# Side-chain edits at the interface between a minibinder and an MGMT family protein

The target is a protein from Thermoprotei, or possibly one domain of it, belonging to the MGMT family, which is known for the repair of alkylated DNA. The site is largely helical, with hydrophobic patches bordered by loops and charged side chains. The binder is a 76-residue minibinder with three helices.

Target sequence: MAEIIYALVQLIPLGFVTTYGEIAKVLGLSPRYVGKVLSTNRKPIVIPCHRVIMSNRDIGSYTINERKSRYFKRRLLELENVKFTSKGKVSKECIIKLFDVFGG

Starting binder sequence: MEFDEEEEDEEDLEREFEKFLKEYKKYLKQLNPEQYEKIYEELKKDFEEFKKKNKNKKAIKFVEKFLEYYYKIYIS

Structure prediction before any mutation:
């Protein structure tokens, strides 16, 4: 199950994000489990777990080498030209709704 | 406890981020249609292993559609 979560994340295009809830919905999992799997990612260069955010468009926390940093996650997203609102939320146009795109 | 690691780690954490960011930028610069195709083939391999081990037909169908979309956008 973890392998398919990592594979799905690798399909998220540069410049876009999705949410833990969207991944959980399409795979039939809980968002908490998805978050756990992504936090244990051992290949962060290739598997872009930073492209998965919270459903309220808050970037949430990011783990690399067992260290958590919202700041680093934000830097990675900005490097990829992901847009933020003045309130620090990811802009809606950068968020892929997996179910809407591929559910029908 | 977390502070003990974070206090000395603020400079270490920033250094770790800059090192990762440097490697990540190199990775992104190397991405081209050929590299996207290599990534796609590795994902297909992982998907085939998933299909052997997983009974969730909805998830399998979803991943198949997403792989087709990825190929269409980035490779074809």
């Amino acid at each position: 199950m973890a392998e398919i979560i990592y594979a799905l994340v690798q399909l998220i295009p540069l410049g876009f994000v999705t949410t833990y809830g969207e991944i959980a919905k399409v795979l039939g999992l809980s968002p908490r489990y998805v978050g756990k799997v992504l936090s244990t990612n051992r290949k962060p260069i290739v598997i872009p777990c930073h492209r998965v955010i919270m459903s309220n468009r808050d970037i949430g926390s990011y783990t690399i080498n067992e260290r958590k940093s919202r700041y680093f996650k934000r830097r990675l997203l900005e490097l990829e030209n992901v847009k933020f609102t003045s309130k620090g939320k990811v802009s809606k146009e950068c968020i892929i709704k997996l179910f809407d795109v591929f559910g029908g | 406890m977390e502070f003990d690691e974070e206090e000395e780690d603020e400079e270490d954490l920033e250094r770790e981020f800059e090192k990762f960011l440097k490697e990540y930028k190199k990775y992104l610069k190397q991405l081209n249609p050929e590299q996207y195709e290599k990534i796609y083939e590795e994902l297909k391999k992982d998907f085939e292993e998933f299909k052997k081990k997983n009974k969730n037909k909805k998830a399998i169908k979803f991943v198949e559609k997403f792989l087709e979309y990825y190929y269409k956008i980035y490779i074809s």

In the starting design, helix 1 of the binder lays Phe17, Phe20 and Tyr24 across a surface that includes target Ile45, Ile64, Phe72 and Leu76, with target Arg67 and Arg75 alongside. Helices 2 and 3 cover a second patch, around target Ile4, Leu8, Leu11 and Phe102. Every edit below is made in the binder. All structures and binding effects described here are computed, and none is a laboratory measurement.

Mutant 1. The combination of Asp12→Lys, Phe62→Ile and Leu67→Val is predicted to lower affinity relative to the starting design. Before the edits, binder Phe62 rests against target Leu8, Val26, Leu98 and Phe102, and binder Leu67 against target Leu11. Smaller, β-branched residues may weaken helix 3, and the lysine brings positive charge near target Arg67. The mutant cannot be placed reliably on the target, however, so the cause stays open.

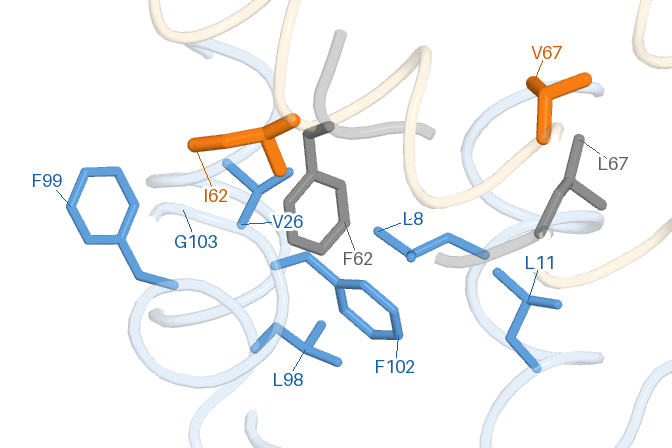
Phe62→Ile and Leu67→Val, with old side chains in gray, new ones in orange, and target residues including Leu8, Leu11 and Phe102 in blue. These views use one predicted model apiece and draw its polar contacts as dashes; the text counts only contacts that most of the models share.

Mutant 2. For Asp9→Glu, Leu43→Glu and Tyr74→Ser, the prediction is impaired binding, and the starting design is kept. Binder Leu43 originally lies against target Ala7, Gln10 and Leu11, and binder Tyr74 against target Pro13. No dependable complex emerges for the mutant, but a carboxylate on a mostly nonpolar patch and the loss of a ring are both plausible costs.

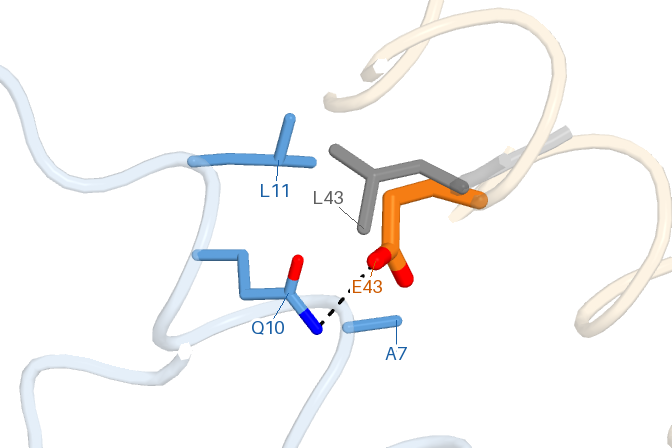
Leu43→Glu beside target Ala7, Gln10 and Leu11.

Mutant 3. In the presence of Glu18→Leu, Tyr24→Phe and Phe62→Leu, modelled binding appears diminished. The edits remove the charge that pairs binder Glu18 with target Arg75 and the hydroxyl through which binder Tyr24 hydrogen-bonds to target Arg51 and Glu80, as well as a ring on helix 3. Losing these polar anchors may explain the result, although the new binding geometry is uncertain.

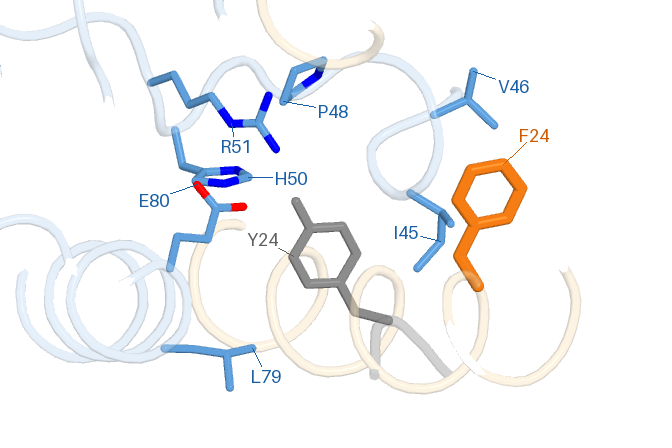
Tyr24→Phe, with the mutant laid onto the earlier design's pose, near target Ile45, His50, Arg51 and Glu80.

Mutant 4. On the computed evidence, Tyr24→Leu with Tyr74→Trp is a loss for binding. Besides making its hydrogen bonds, binder Tyr24 sits among target Ile45, His50, Leu76 and Leu79. Leucine is hydrophobic but has neither the reach nor the hydroxyl of tyrosine. With no trustworthy structure for the mutant, a cost from the bulkier tryptophan near target Pro13 cannot be excluded.

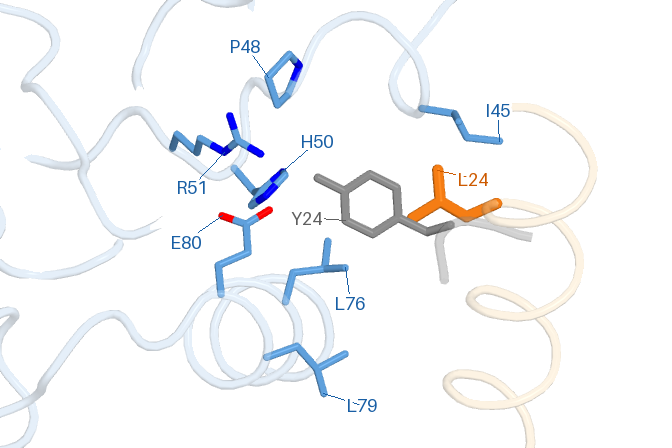
Tyr24→Leu among target Ile45, His50, Arg51, Leu76, Leu79 and Glu80.

Mutant 5. The binder carrying Leu43→Arg and Phe66→Met is predicted to bind far more tightly than the starting design, and becomes the best design so far. Binder Arg43 keeps the leucine's contacts with target Ala7, Gln10 and Leu11 and adds a hydrogen bond to that glutamine, as suits a nonpolar stem with a polar tip. The flexible binder Met66 stays on target Leu8 and Leu11 while trading target Leu98 and Phe102 for Phe99. Binder Phe47, Phe62 and Ile73 also gain contacts, suggesting a closer fit of helices 2 and 3, but the credit cannot be divided between the edits.

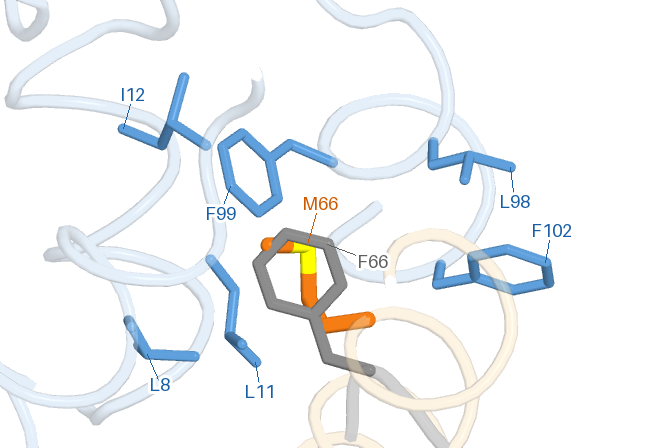
Phe66→Met with target Leu8, Leu11, Leu98, Phe99 and Phe102.

Mutant 6. The set Leu13→Tyr, Phe20→Arg and Met66→Glu is predicted to lower affinity sharply and is discarded. In the best design so far, binder Phe20 nestles among target Pro44, Ile45, Ile64 and Leu76, and binder Met66 among target Leu8, Leu11 and Phe99. The mutant finds no well-defined position on the target. Burying a charge in each hydrophobic patch is a likely reason, since charged groups are costly to strip of water.

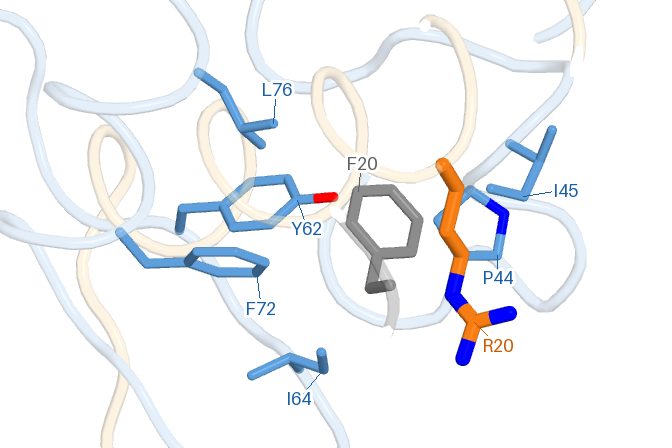
Phe20→Arg, superimposed on the earlier design's pose, with target Pro44, Ile45, Ile64 and Leu76.

Mutant 7. Modelling of Phe17→Met, Phe47→Asn and Ile73→Leu gives essentially unaltered binding, so the edits are not carried forward. Binder Met17 still meets target Phe72, and binder Leu73 still meets target Pro13. Binder Asn47 gives up the ring's contacts with target Ala7, Leu8 and Leu11 and only grazes target Ile4. Either that ring is dispensable, or new packing of binder Leu21 against target Phe72, Arg75 and Leu76 compensates.

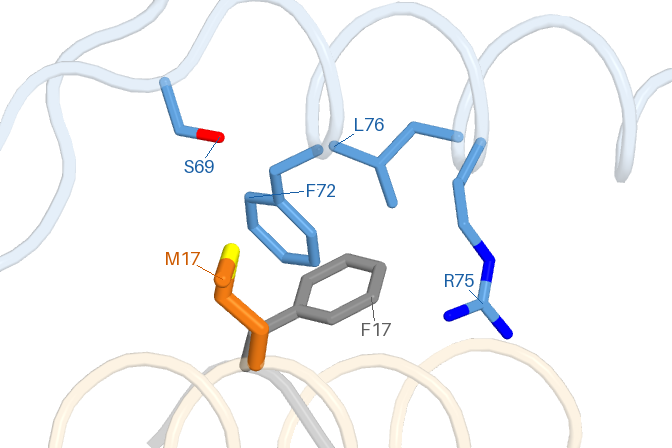
Phe17→Met next to target Ser69, Phe72, Arg75 and Leu76.

Mutant 8. With Leu13→Lys and Glu16→Asp, predicted binding appears unaffected, and neither edit is kept. Binder position 13 loses most of its contact with target Arg67, while binder position 16 exchanges a hydrogen bond to target Asn65 for a salt bridge to that same arginine. The changes may cancel, or these polar contacts may contribute little.

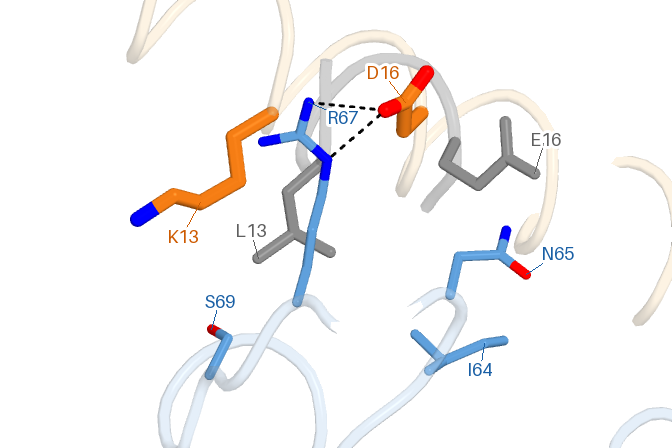
Leu13→Lys and Glu16→Asp near target Ile64, Asn65, Arg67 and Ser69.

Mutant 9. Taken together, Asp9→Glu, Tyr27→Arg and Val63→Pro are neutral for computed binding and are not retained. Binder Glu9 forms a salt bridge with target Arg67, and binder Arg27 keeps the tyrosine's contacts while adding a hydrogen bond to the backbone of target Ile45. Binder Pro63 reaches target Leu11, Val101 and Phe102. These additions may be offset by contacts lost at binder Phe47 and Phe62, or by the strain that proline usually brings to a helix.

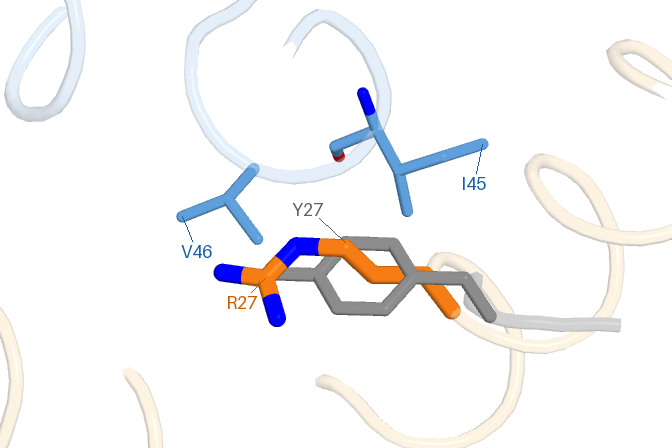
Tyr27→Arg beside target Ile45 and Val46.

Mutant 10. The Ile39→Ser, Phe50→Tyr and Lys58→Phe mutant is expected to bind about as tightly as the best design so far, which stands. Binder Ile39 has only a glancing contact with target Gln10 to lose. Binder Tyr50 stays on target Ile4 but leaves target Leu27, and binder Phe58 picks up target Phe99. These look like small exchanges at the rim of the interface.

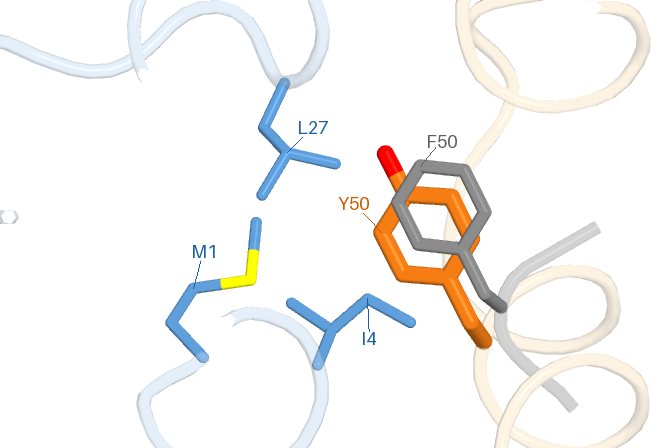
Phe50→Tyr with target Met1, Ile4 and Leu27.

Mutant 11. The combination of Phe20→Trp, Leu21→Lys and Asp46→Ser is classed by the prediction as strongly affinity-lowering. No reliable arrangement of the complex is obtained, so only the old contacts offer guidance. Tryptophan may be too large for the place binder Phe20 occupies between target Pro44, Ile45, Ile64 and Leu76. The lysine also puts positive charge where binder Leu21 skirts target Arg75, Leu76 and Leu79.

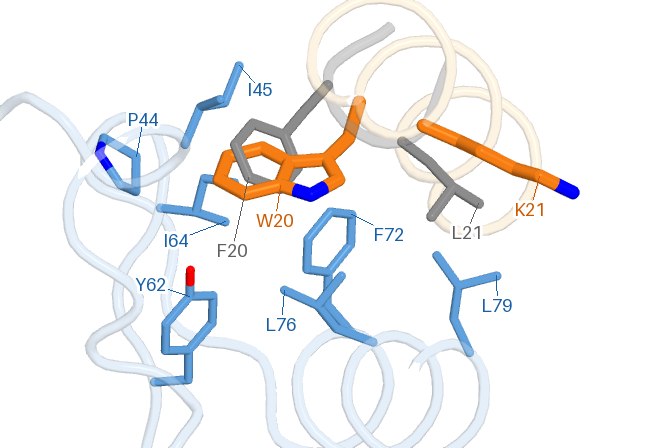
Phe20→Trp and Leu21→Lys among target Pro44, Ile45, Ile64, Phe72, Leu76 and Leu79.

Mutant 12. For Glu14→Tyr, Phe20→Trp and Leu67→Phe, the calculation returns severely impaired binding. Binder Trp20 touches target Pro44, Ile64 and Phe72 but loses target Ile45 and Leu76, and binder Tyr24 loses target Leu79. Binder Tyr14 replaces a salt bridge to target Arg75 with packing against target Tyr71, while binder Phe67 remains on target Leu11. Both mutants containing Trp20 fare badly, which suggests a poor fit for the larger ring, although neither isolates it.

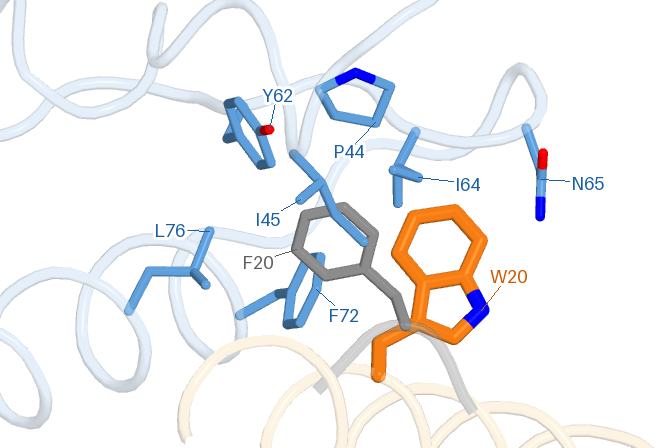
Phe20→Trp with target Pro44, Ile45, Ile64, Phe72 and Leu76.

Mutant 13. In the presence of Asp9→Phe, Glu10→Ser and Ala59→Val, modelled binding appears unchanged, and the edits are set aside. Neither binder Phe9 nor binder Ser10 makes a lasting contact. Binder Val59 merely brushes target Val26, against which the alanine sits, and target Leu27. The hydrogen bond from binder Glu16 to target Asn65 disappears, again without evident cost.

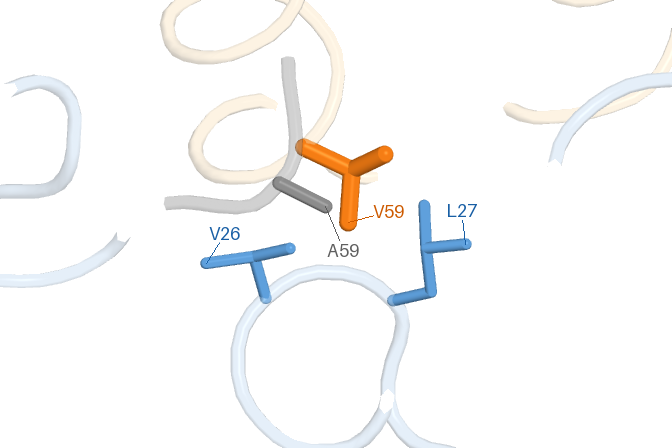
Ala59→Val near target Val26 and Leu27.

Mutant 14. As predicted here, Phe20→Tyr, Phe62→Ala and Lys65→Arg amount to neither gain nor loss for binding, and are not adopted. Binder Tyr20 preserves the phenylalanine's packing, adds target Phe72 and hydrogen-bonds to the backbone of target Pro44. Binder Ala62 retains only target Val26 from a broad set of contacts, and binder position 65 moves from target Phe102 to Val101. A gain at position 20 may mask a loss at 62, or the ring at 62 may matter less than its contacts imply.

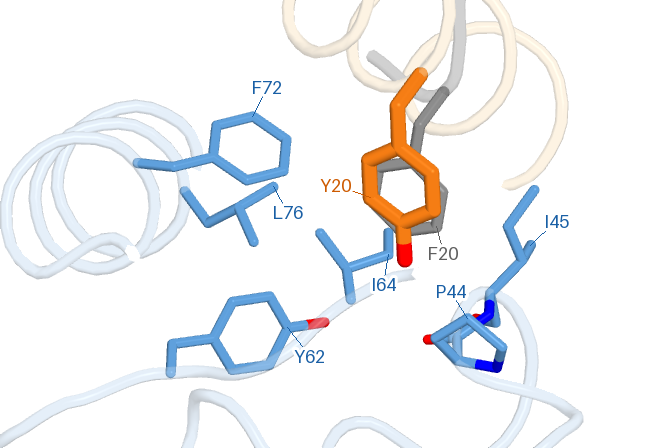
Phe20→Tyr amid target Pro44, Ile45, Ile64, Phe72 and Leu76.

Mutant 15. The binder with Asp9→Phe, Val63→Phe and Lys65→Asn is predicted to bind more tightly than the best design so far, and replaces it. Whereas binder Val63 hardly reaches target Leu8, Phe63 spans target Ile4, Leu8, Leu11 and Leu27, taking over some surface from binder Phe47. Binder Asn65 adds a hydrogen bond to the backbone of target Phe102, and binder Phe9 leans on target Arg67. Since Phe9 also occurs in the neutral mutant 13, the helix 3 edits are the likelier source of the gain.

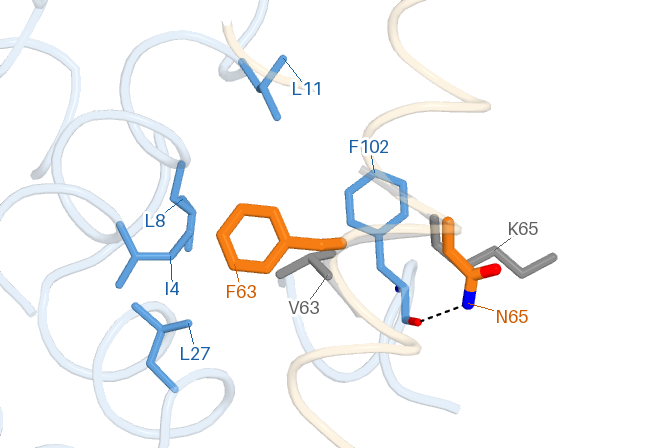
Val63→Phe and Lys65→Asn with target Ile4, Leu8, Leu11, Leu27 and Phe102.

Mutant 16. The set Glu8→Gly, Tyr24→His and Tyr70→Trp is computed to lower affinity greatly and is rejected. Binder His24 touches only target Ile45, without the tyrosine's hydrogen bonds to target His50, Arg51 and Glu80. Although binder Trp70 gains target Ile12 and Pro13, the binder shifts on the target and its Glu18 parts from target Arg75. Histidine is probably too short to hold the polar network, consistent with the other replacements of Tyr24.

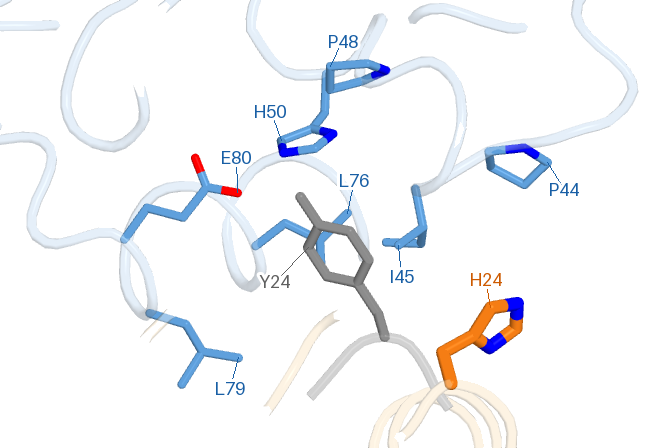
Tyr24→His near target Ile45, His50, Leu76, Leu79 and Glu80.

Mutant 17. Modelling of Glu49→Arg, Lys58→Arg and Tyr74→His gives improved binding, and all three edits are carried forward. Binder position 49, previously without a stable partner, now forms a salt bridge with target Glu3, and binder Arg58 settles against target Phe99. Binder His74 loses a hydrogen bond to the backbone of target Leu14 and most contact with target Pro13. The arginines plausibly outweigh both this loss and the approach of binder Asp46 to the similarly charged target Glu3.

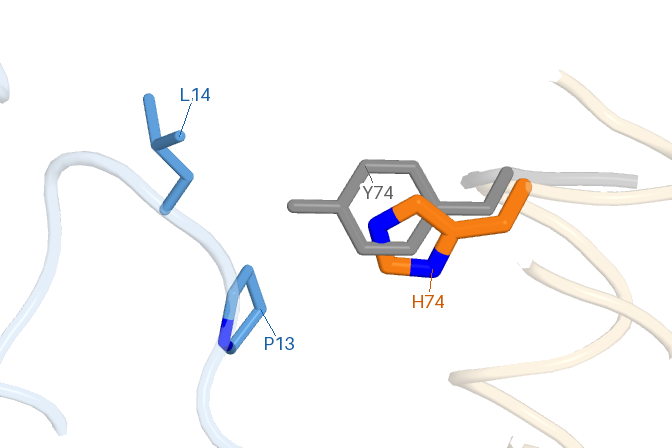
Tyr74→His beside target Pro13 and Leu14.

Mutant 18. With Asp46→Gly, Phe47→Val and Tyr69→Phe, predicted binding appears greatly diminished. Binder position 69 moves from target Phe102 to target Pro13, Phe16 and Ile96. On helix 2, binder Arg43 loses its hydrogen bond to target Gln10, and binder Arg49 its salt bridge to target Glu3. Adjacent glycine and valine, both poor helix formers, may loosen this helix by more than the new hydrophobic contacts repay.

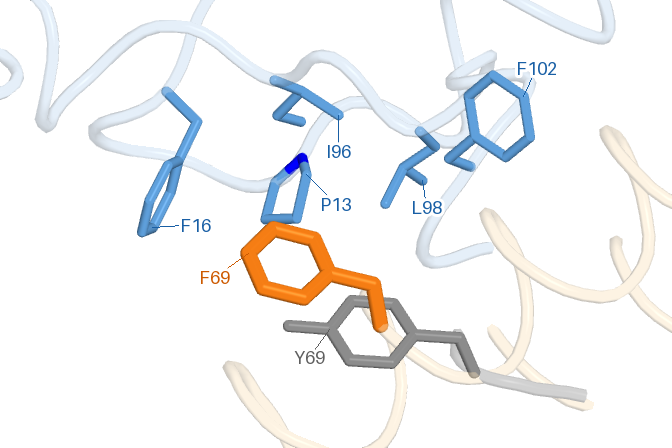
Tyr69→Phe with target Pro13, Phe16, Ile96, Leu98 and Phe102.

Mutant 19. By the computed comparison, Phe17→Ala, Asp46→Asn and Phe62→Ile are a large loss for binding and are not kept. Binder Ala17 touches target Tyr71 and Phe72 but no longer Arg75, and binder Asn46 stays on target Ala7. Binder Ile62 trades target Leu8 and Leu98 for Phe99 and Gly103, while binder Phe50, Phe63 and Ile73 also lose contacts. Given that methionine at 17 and alanine at 62 occur in neutral mutants, lost bulk at 17 or β-branching at 62 may be responsible; the contacts do not settle the cause.

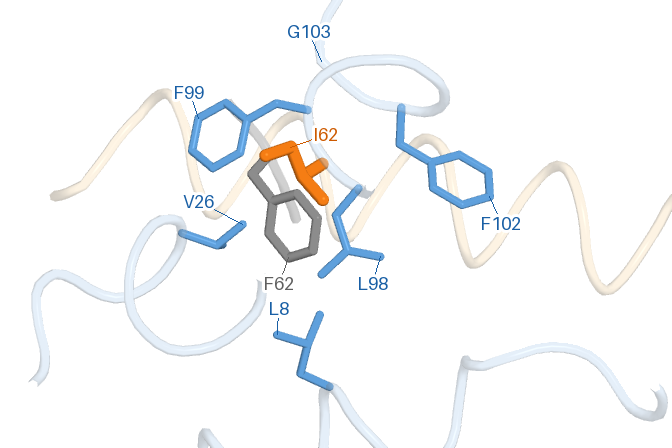
Phe62→Ile among target Leu8, Val26, Leu98, Phe99, Phe102 and Gly103.

The best design overall is mutant 17, which is predicted to bind far better than the starting design, through a confidently modelled interface. It accumulates Asp9→Phe, Leu43→Arg, Glu49→Arg, Lys58→Arg, Val63→Phe, Lys65→Asn, Phe66→Met and Tyr74→His.

Final binder sequence: MEFDEEEEFEEDLEREFEKFLKEYKKYLKQLNPEQYEKIYEERKKDFERFKKKNKNKRAIKFFENMLEYYYKIHIS

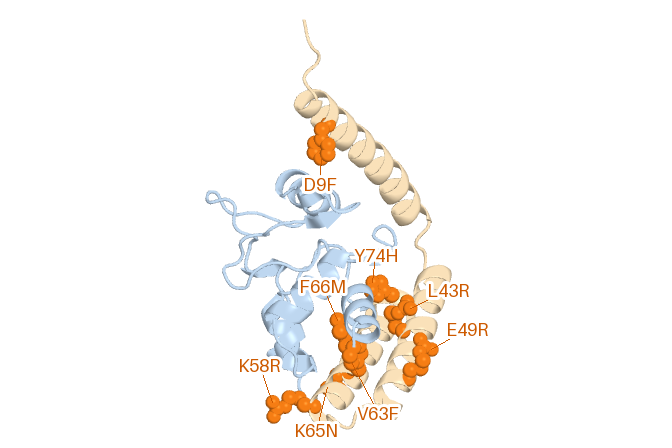
The whole final complex, with the target in pale blue, the binder in pale orange, and side chains that differ from the start as orange spheres.

Because the edits come in groups, the target's preferences at single positions remain inferences. On binder helix 1, the predictions favor tyrosine at 24, whose ring covers target Ile45, Leu76 and Leu79 and whose hydroxyl reaches target His50, Arg51 and Glu80. They also favor phenylalanine or tyrosine at binder position 20 and a sizeable nonpolar residue at 17 against target Phe72, with binder Glu18 retained opposite target Arg75.

On helices 2 and 3, the predictions favor hydrophobic cover of target Ile4, Leu8, Leu11 and Phe102, supplied by binder Phe62, Phe63 and Met66. Around this core they favor polar residues with specific partners: binder Arg43 for target Gln10, binder Arg49 for target Glu3, and binder Asn65 for the backbone of target Phe102. The binder edits they disfavor include replacing Tyr24, putting tryptophan at 20, burying charge at 20 or 66, and placing glutamate at 43 or isoleucine at 62. Every mutant that replaces binder Asp46 or Leu67 also fares worse, though always alongside other suspect edits, so both are best left in place.